# Mutating a minibinder against ribonuclease VapC

The target is ribonuclease VapC from Omnitrophica bacterium.

Target sequence: MSAIVIDASVAVKWFLPEIHAEAAGRVLKSRRKLLAPDLIWAEIGNTLWKKNLRREITLKESHEILQDFLRFPLHICSSKALLNTAWSLAIQHNISVYDSLYLALAIGSDCCLITADRKFYESLRGKAIGKKVVWVEDAK

Starting binder sequence: MDEMDDEDVKRLMDFVVETMKEGGRSRSFNFAADNLLDMFEEYVAENPNEELRDKLEFIEEAMRQ

Co-folded model of the target and the binder:
């Protein structure tokens, strides 16, 4: 039973009853240590901002969830500490540096990244690095 | 070392307690808290710790309101 790296696509579903929220809840209830790069906070904020723009949640709801996340404990790794590995992965696999920070953490911690971002997950199929990424419904 | 320990669970319990104190019984918070409560109950049953048990009892009572 290893630790796991999670991204904003999973974390936001802990607070919203969206598609795949039950699977995201199982990840939370697995009692595995929850790791993320410090970038996750900005990505959570951006996700909530987009959901409000699309009228999926109200401004009040988005603000409430944001405040809850500011109190939520995660094992955070500095982007600076991950950057050399993330940069190499970005070059090698033609992936954004931002996404590569999550992969770098998973590699450095010898664990998987669990995601609910279908486009990201699918973009890695067929690449060796894709073995480190688990679709949220397949976690466990 | 790869699973949550008492400190990890305590920090999640503190998240719930602090959020309730900050005026927060939002629907979104309750959704997250229900999942956490299930895990807290299981953890405390398997890992005796008086401090964690006391926090869980406080949370359970508060959530019933």
């Amino acid at each position: 039973m290893s630790a796991i790296v999670i991204d904003a696509s999973v974390a936001v579903k802990w607070f919203l009853p969206e598609i795949h929220a039950e699977a995201a809840g199982r990840v939370l209830k697995s009692r595995r240590k929850l790791l993320a790069p410090d970038l996750i906070w900005a990505e959570i904020g951006n996700t909530l901002w987009k959901k409000n723009l699309r009228r999926e949640i109200t401004l009040k709801e988005s603000h409430e969830i944001l405040q809850d996340f500011l109190r939520f404990p995660l094992h955070i790794c500095s982007s600076k500490a991950l950057l050399n590995t993330a940069w190499s992965l970005a070059i090698q696999h033609n992936i954004s540096v931002y996404d590569s920070l999550y992969l770098a953490l998973a590699i450095g911690s010898d664990c998987c990244l669990i995601t609910a971002d279908r486009k990201f997950y699918e973009s890695l199929r067929g690449k060796a690095i894709g073995k480190k990424v688990v679709w949220v419904e397949d976690a466990k | 070392m790869d699973e949550m320990d008492d400190e990890d669970v305590k920090r999640l319990m503190d998240f719930v307690v602090e959020t309730m104190k900050e005026g927060g019984r939002s629907r979104s918070f309750n959704f997250a808290a229900d999942n956490l409560l299930d895990m807290f109950e299981e953890y405390v049953a398997e890992n005796p710790n008086e401090e964690l048990r006391d926090k869980l009892e406080f949370i359970e009572e508060a959530m019933r309101q």

All structures and binding outcomes here are computed predictions, not measurements.

## R11L/F31M/E42Q/E46F

Is the R11L/F31M/E42Q/E46F mutant predicted to lose grip relative to the starting binder?

Result: Yes, its predicted grip loosens. In the binder's second helix, F31 lies against target W14, F15, L16, P17 and A21, whereas methionine reaches only L16 and P17. E46F also removes a salt bridge to target R31, while the other mutations change no contacts. Either loss could be responsible. The starting binder remains the running best.

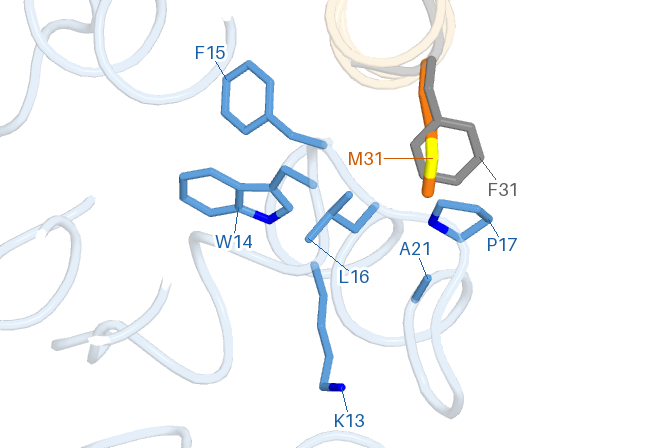
F31M beside target W14, F15, L16 and P17, with the old side chain gray, the new one orange and target residues blue. Dashes in these pictures mark polar contacts in a single prediction; a bond that most other predictions lack is treated as absent in the text.

## M4L/E18D/N35Q

Does M4L/E18D/N35Q reduce the binder's predicted affinity?

Result: Yes, predicted affinity falls sharply. M4, in the binder's N-terminal loop, rests against target R31, R32 and L34 and shares a backbone hydrogen bond with R31. Leucine keeps none of this, and binder D2, D5 and D8 lose their bonds to target K33. The shorter D18 leaves target R71. New contacts, including a hydrogen bond from binder Q35 to the backbone of target W14, apparently cannot compensate.

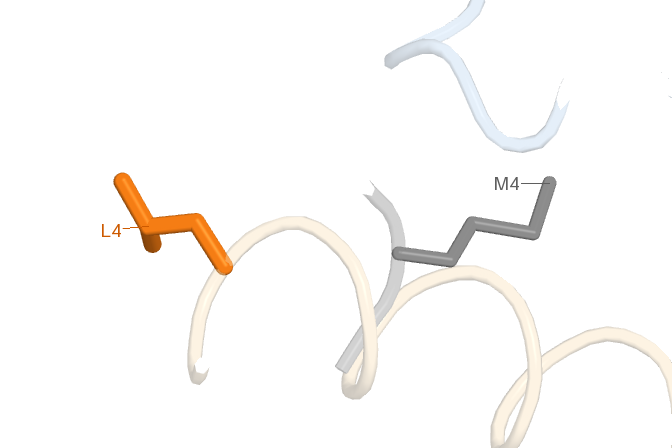
M4L, with the old binder overlaid on the new pose and no target residue near enough to draw.

## M4L/F31Y/M39L

Does the M4L/F31Y/M39L mutant show enhanced predicted affinity over the running best?

Result: No, predicted affinity is diminished. Binder Y31 and L39 keep most of the old packing, but L4 only touches target R31, without the backbone hydrogen bond. Binder D2, D5 and D8 again lose their bonds to target K33. That makes M4L the likeliest cause, although it is not tested alone.

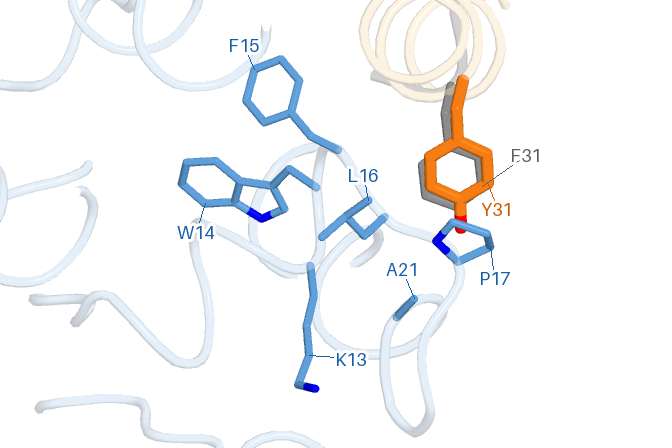
F31Y beside target W14, F15, L16 and P17.

## R11K/N35Q/M39D/N47D

Is R11K/N35Q/M39D/N47D predicted to make a better or a worse binder?

Result: A far worse binder is predicted. The mutant cannot be placed reliably on the target, so its contacts are unknown. Binder M39 had lain along target K29 and R31, whose long side chains offer nonpolar surface beneath their charged tips. A short aspartate may cover that surface poorly, but this is conjecture.

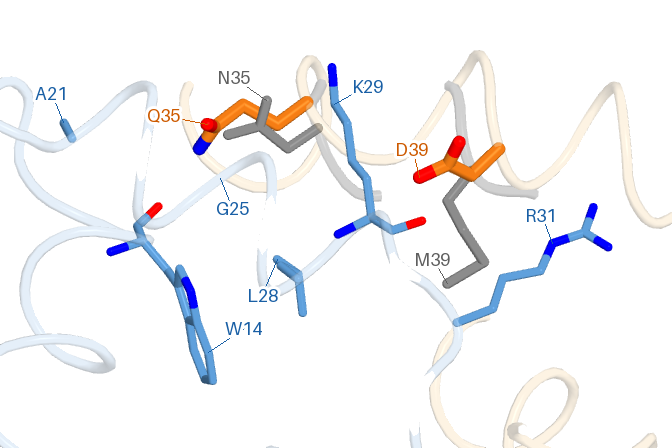
N35Q and M39D with target G25, L28, K29 and R31.

## E18L/S26G/A32G/E46A

Would the E18L/S26G/A32G/E46A mutant be expected to lose grip on the target?

Result: Yes, its expected grip loosens greatly. A32G removes the methyl group touching target F15, and E46A removes the salt bridge to target R31. Binder L18 still meets target R71, and binder E22 gains a salt bridge there, but D5 and D8 lose theirs to target K33. Flexible glycine at position 32 may also destabilize the binder's second helix.

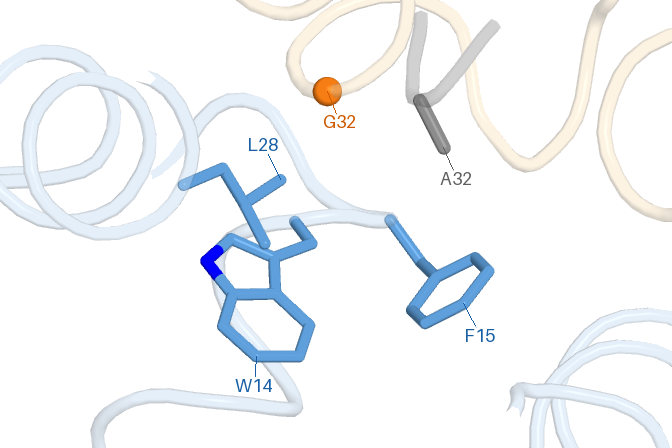
A32G near target W14, F15 and L28.

## E3A/L12I/F15W/Y43I

Does E3A/L12I/F15W/Y43I lower the computed affinity?

Result: Yes, computed affinity drops. In the binder's first helix, W15 keeps the phenylalanine's partners and adds a hydrogen bond to the backbone of target D68. Binder A3 gains a backbone bond to target M1, and I43 still touches target R31. However, I12 loses target P73, and binder D5 and D8 lose their salt bridges. These losses seem to outweigh the added hydrogen bonds.

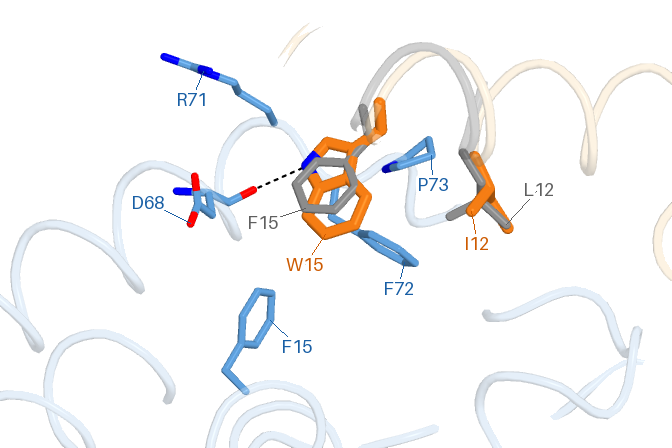
F15W and L12I with target F15, D68, R71, F72 and P73.

## F15W/N35I/M39D/E46Q

Is the modelled affinity of F15W/N35I/M39D/E46Q enhanced over the running best?

Result: No, modelled affinity is greatly diminished. Binder W15 again bonds to target D68, I35 settles against target W14, G25 and L28, and D39 forms a salt bridge to target R31 as Q46 gives one up. Yet binder D2 and M4, though unchanged, lose their backbone hydrogen bonds to the target. Local gains may come at the cost of the loop's alignment.

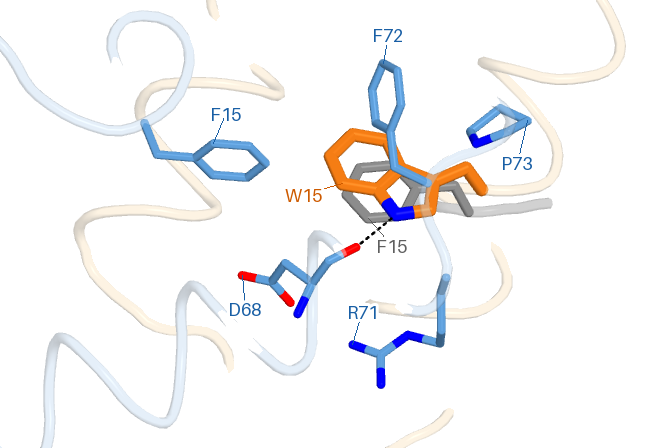
F15W among target F15, D68, R71, F72 and P73.

## F31Y/D38E/M39L

Do the predictions make F31Y/D38E/M39L a better or a worse binder?

Result: A better binder is predicted, and it becomes the running best. Binder Y31 keeps all of the phenylalanine's packing, and L39 still covers target K29 and R31. The longer E38 retains the salt bridge to target K29 and now also lies against it. Binder N35 gains a hydrogen bond to that lysine, while binder E22 leaves target R71.

F31Y/M39L fared worse alongside M4L, which suggests that M4L hurts, that D38E helps, or both.

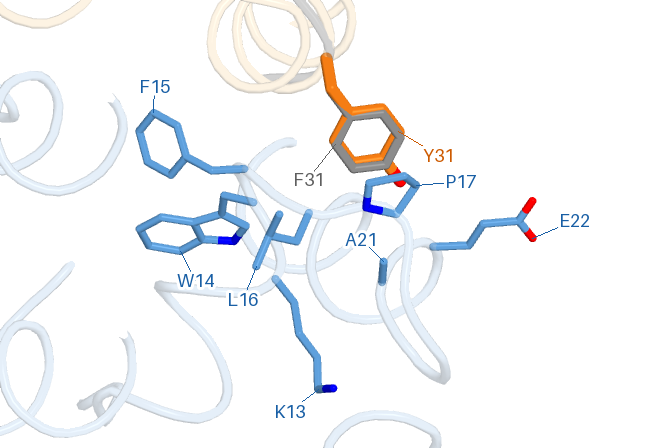
F31Y with target W14, F15, L16, P17 and A21.

## M1S/D2G/N35Q/E46D

If M1S/D2G/N35Q/E46D were added to the running best, would its predicted grip loosen?

Result: No, its predicted grip tightens, and these mutations are carried forward too. Binder G2 gives up packing against target S2 and A3, but keeps the backbone hydrogen bond to target K33 and adds one to target M1. Glycine's conformational freedom may allow this fit. Binder D46 preserves the salt bridge to target R31.

Binder S1 and Q35 only graze the target, the latter losing the hydrogen bond to target K29, and Y31 slips off target A21. No single mutation can be credited.

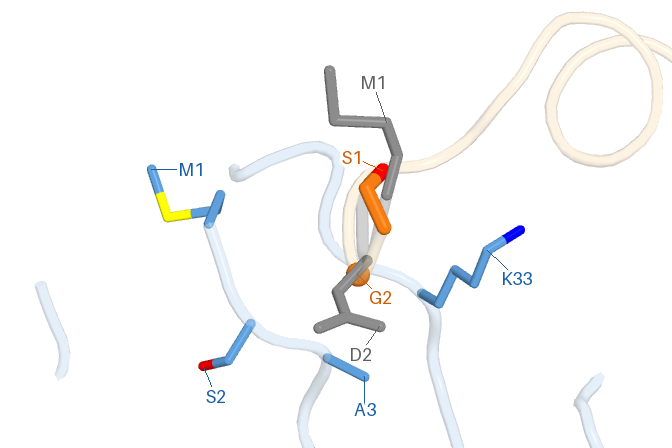
D2G and M1S beside target M1, S2, A3 and K33.

## G2A/M4L/T19R

Does G2A/M4L/T19R reduce predicted affinity for the target?

Result: Yes, predicted affinity is reduced. Binder A2 loses the backbone bond to target M1. L4 keeps its backbone bond this time but exchanges target L34 for K33, and binder D5 loses its salt bridge to that lysine. A new salt bridge from R19, in the binder's first helix, to target D68 apparently does not offset the altered loop.

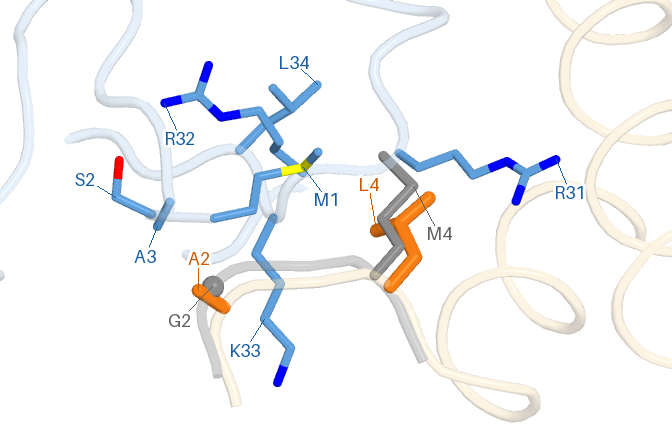
M4L and G2A with target M1, S2, A3 and R31 through L34.

## M4Q/M20F/Y31K/E42D

Does the M4Q/M20F/Y31K/E42D mutant show higher computed affinity than the running best?

Result: No, computed affinity is far lower. No dependable bound structure emerges, so only the old contacts offer clues. Binder M4 had nestled against target R31, R32 and L34, and Y31 against target W14 through P17. Polar glutamine and charged lysine are plausibly poor substitutes for that packing.

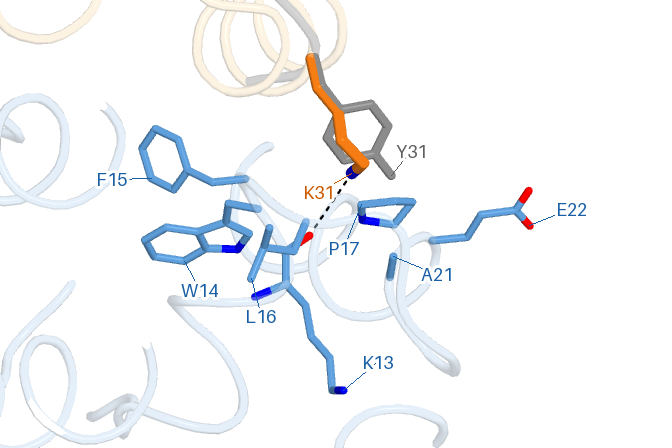
Y31K with target K13, W14, F15, L16 and P17.

## M4L/L12I/E18D

Should M4L/L12I/E18D be expected to give a better or a worse binder?

Result: A much worse binder is expected. Binder L4 and D18 make no lasting contact, and I12 keeps target P73 but loses F72. Binder G2 loses its bond to target M1, and D5 and D8 their salt bridges to target K33. Shape may matter as much as hydrophobicity: leucine is shorter than methionine and branched, while isoleucine branches closer to the backbone than leucine.

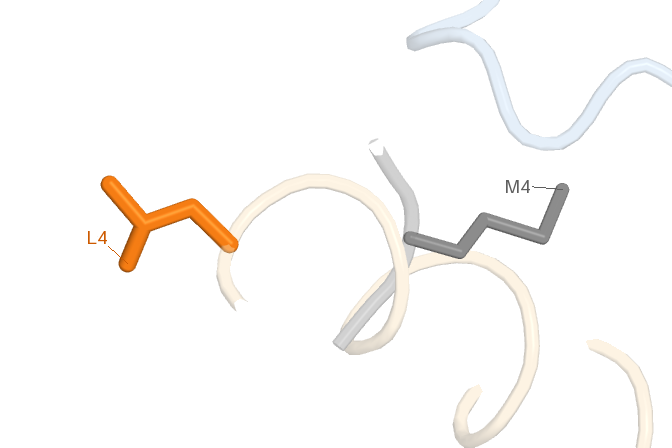
M4L, with the old binder superimposed on the new pose and no target residue within drawing range.

## G2D/D8E/R11W/F15W

Would the G2D/D8E/R11W/F15W mutant lose grip in the predictions?

Result: Yes, its predicted grip loosens greatly. Binder W11 spreads across target P73, L74 and H75, and W15 bonds to the backbone of target D68. Meanwhile, binder D2 loses the glycine's backbone bonds, E8 touches target K33 without a salt bridge, and D5 loses its bridge too. Extra aromatic surface seems a poor exchange for these polar links.

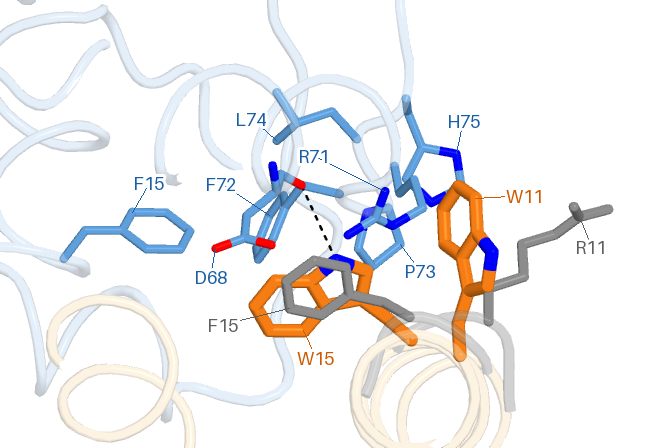
F15W and R11W with target F15, D68 and R71 through H75.

## D8E/F15Y/A32W

Does D8E/F15Y/A32W reduce the binder's modelled affinity?

Result: Yes, modelled affinity falls steeply. Binder Y15 hydrogen-bonds to target D68 but leaves target F15, F72 and P73. The bulky W32 now touches target W14, F15 and D68, so it may crowd the tyrosine out of that patch. Binder E8 keeps the hydrogen bond to target H75 but not the salt bridge to K33, and the binder's loop also sheds contacts.

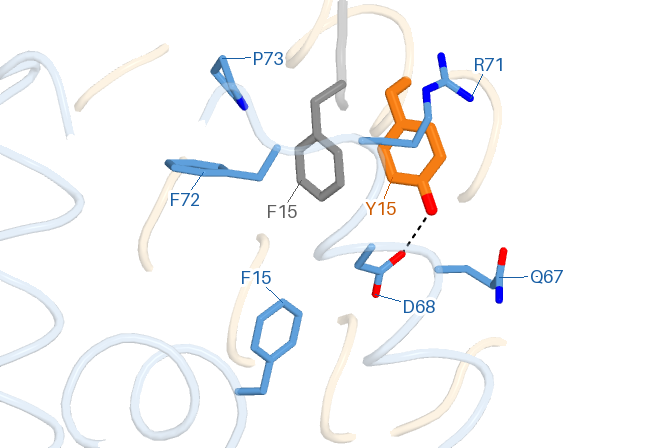
F15Y with target F15, D68, R71, F72 and P73.

## G2Y/F15L/E18K/D46S

Is G2Y/F15L/E18K/D46S predicted to enhance affinity over the running best?

Result: No, predicted affinity is greatly diminished. The mutant's placement is too uncertain for contacts to explain why. Chemically, G2Y restricts the loop, F15L removes the ring facing target F72 and P73, E18K puts a positive charge near target R71, and D46S removes the charge paired with target R31. Any of these could contribute.

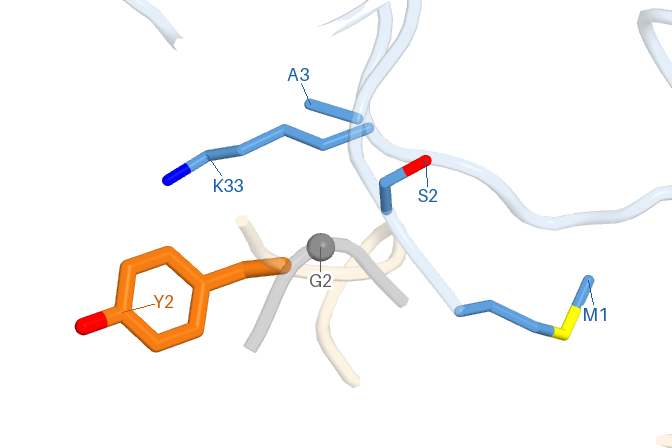
G2Y with target M1, S2, A3 and K33.

## E3D/R11Q/R27K/F29L

Does E3D/R11Q/R27K/F29L yield a better or a worse predicted binder?

Result: A worse binder is predicted. Binder D3 still touches target M1 and adds a hydrogen bond to its backbone, while Q11 still meets target P73. Before and after, binder position 27 has no stable partner and position 29 only brushes target D68. The contacts do not explain the decline.

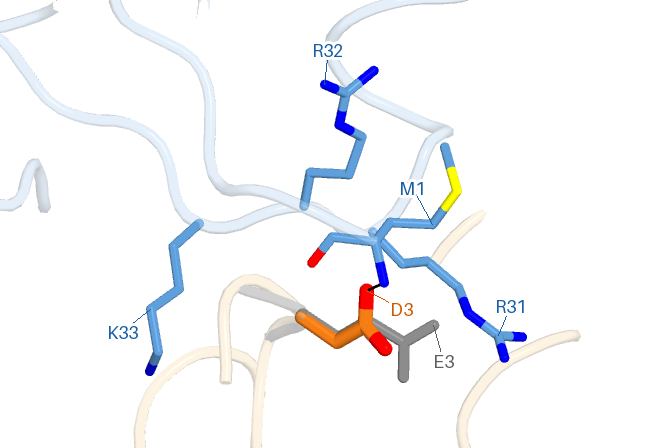
E3D near target M1, R31, R32 and K33.

## The overall best design

The best design combines F31Y/D38E/M39L with M1S/D2G/N35Q/E46D. It is predicted to bind far better than the start, and its interface is modelled with confidence.

Final binder sequence: SGEMDDEDVKRLMDFVVETMKEGGRSRSFNYAADQLLELFEEYVADNPNEELRDKLEFIEEAMRQ

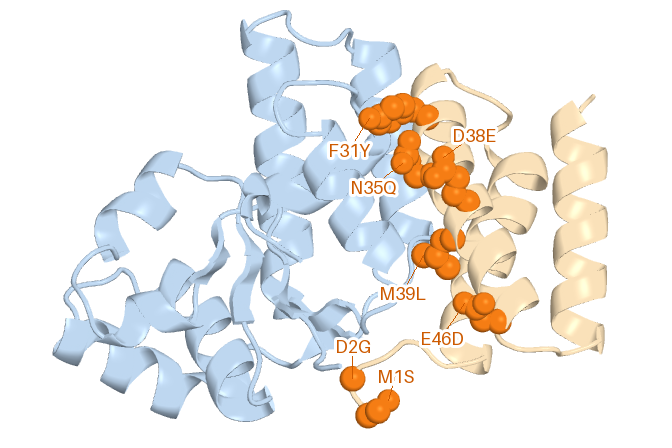
The final complex, with the target pale blue, the binder pale orange and side chains that differ from the start as orange spheres.

## What this target wants from a binder

Because mutations always come in groups, the preferences at individual positions are inferences.

The predictions favor an N-terminal loop that pairs its backbone with the target's. Flexible binder G2 bonds to target M1 and K33, and binder M4 bonds to target R31 while its long, unbranched side chain packs nearby. Aspartates at binder positions 5 and 8 pair with target K33, and their salt bridges disappear in many of the poorer mutants.

Along the helices, the predictions favor well-fitted hydrophobic packing. Binder L12 and F15 cover target F72 and P73, the small binder A32 sits against target F15, and an aromatic ring at binder position 31 covers target W14 through P17. Target K29 and R31 appear to suit a mixture: a nonpolar binder residue such as L39 along their side chains, and acidic ones such as E38 and D46 at their charged tips.

The predictions argue against replacing binder M4, L12, F15 or A32, removing the ring at 31, placing aspartate at 39, or dropping the negative charge at 46. Every mutant carrying such a change fares worse, often despite new contacts, so judge each added interaction by what the rest of the interface gives up.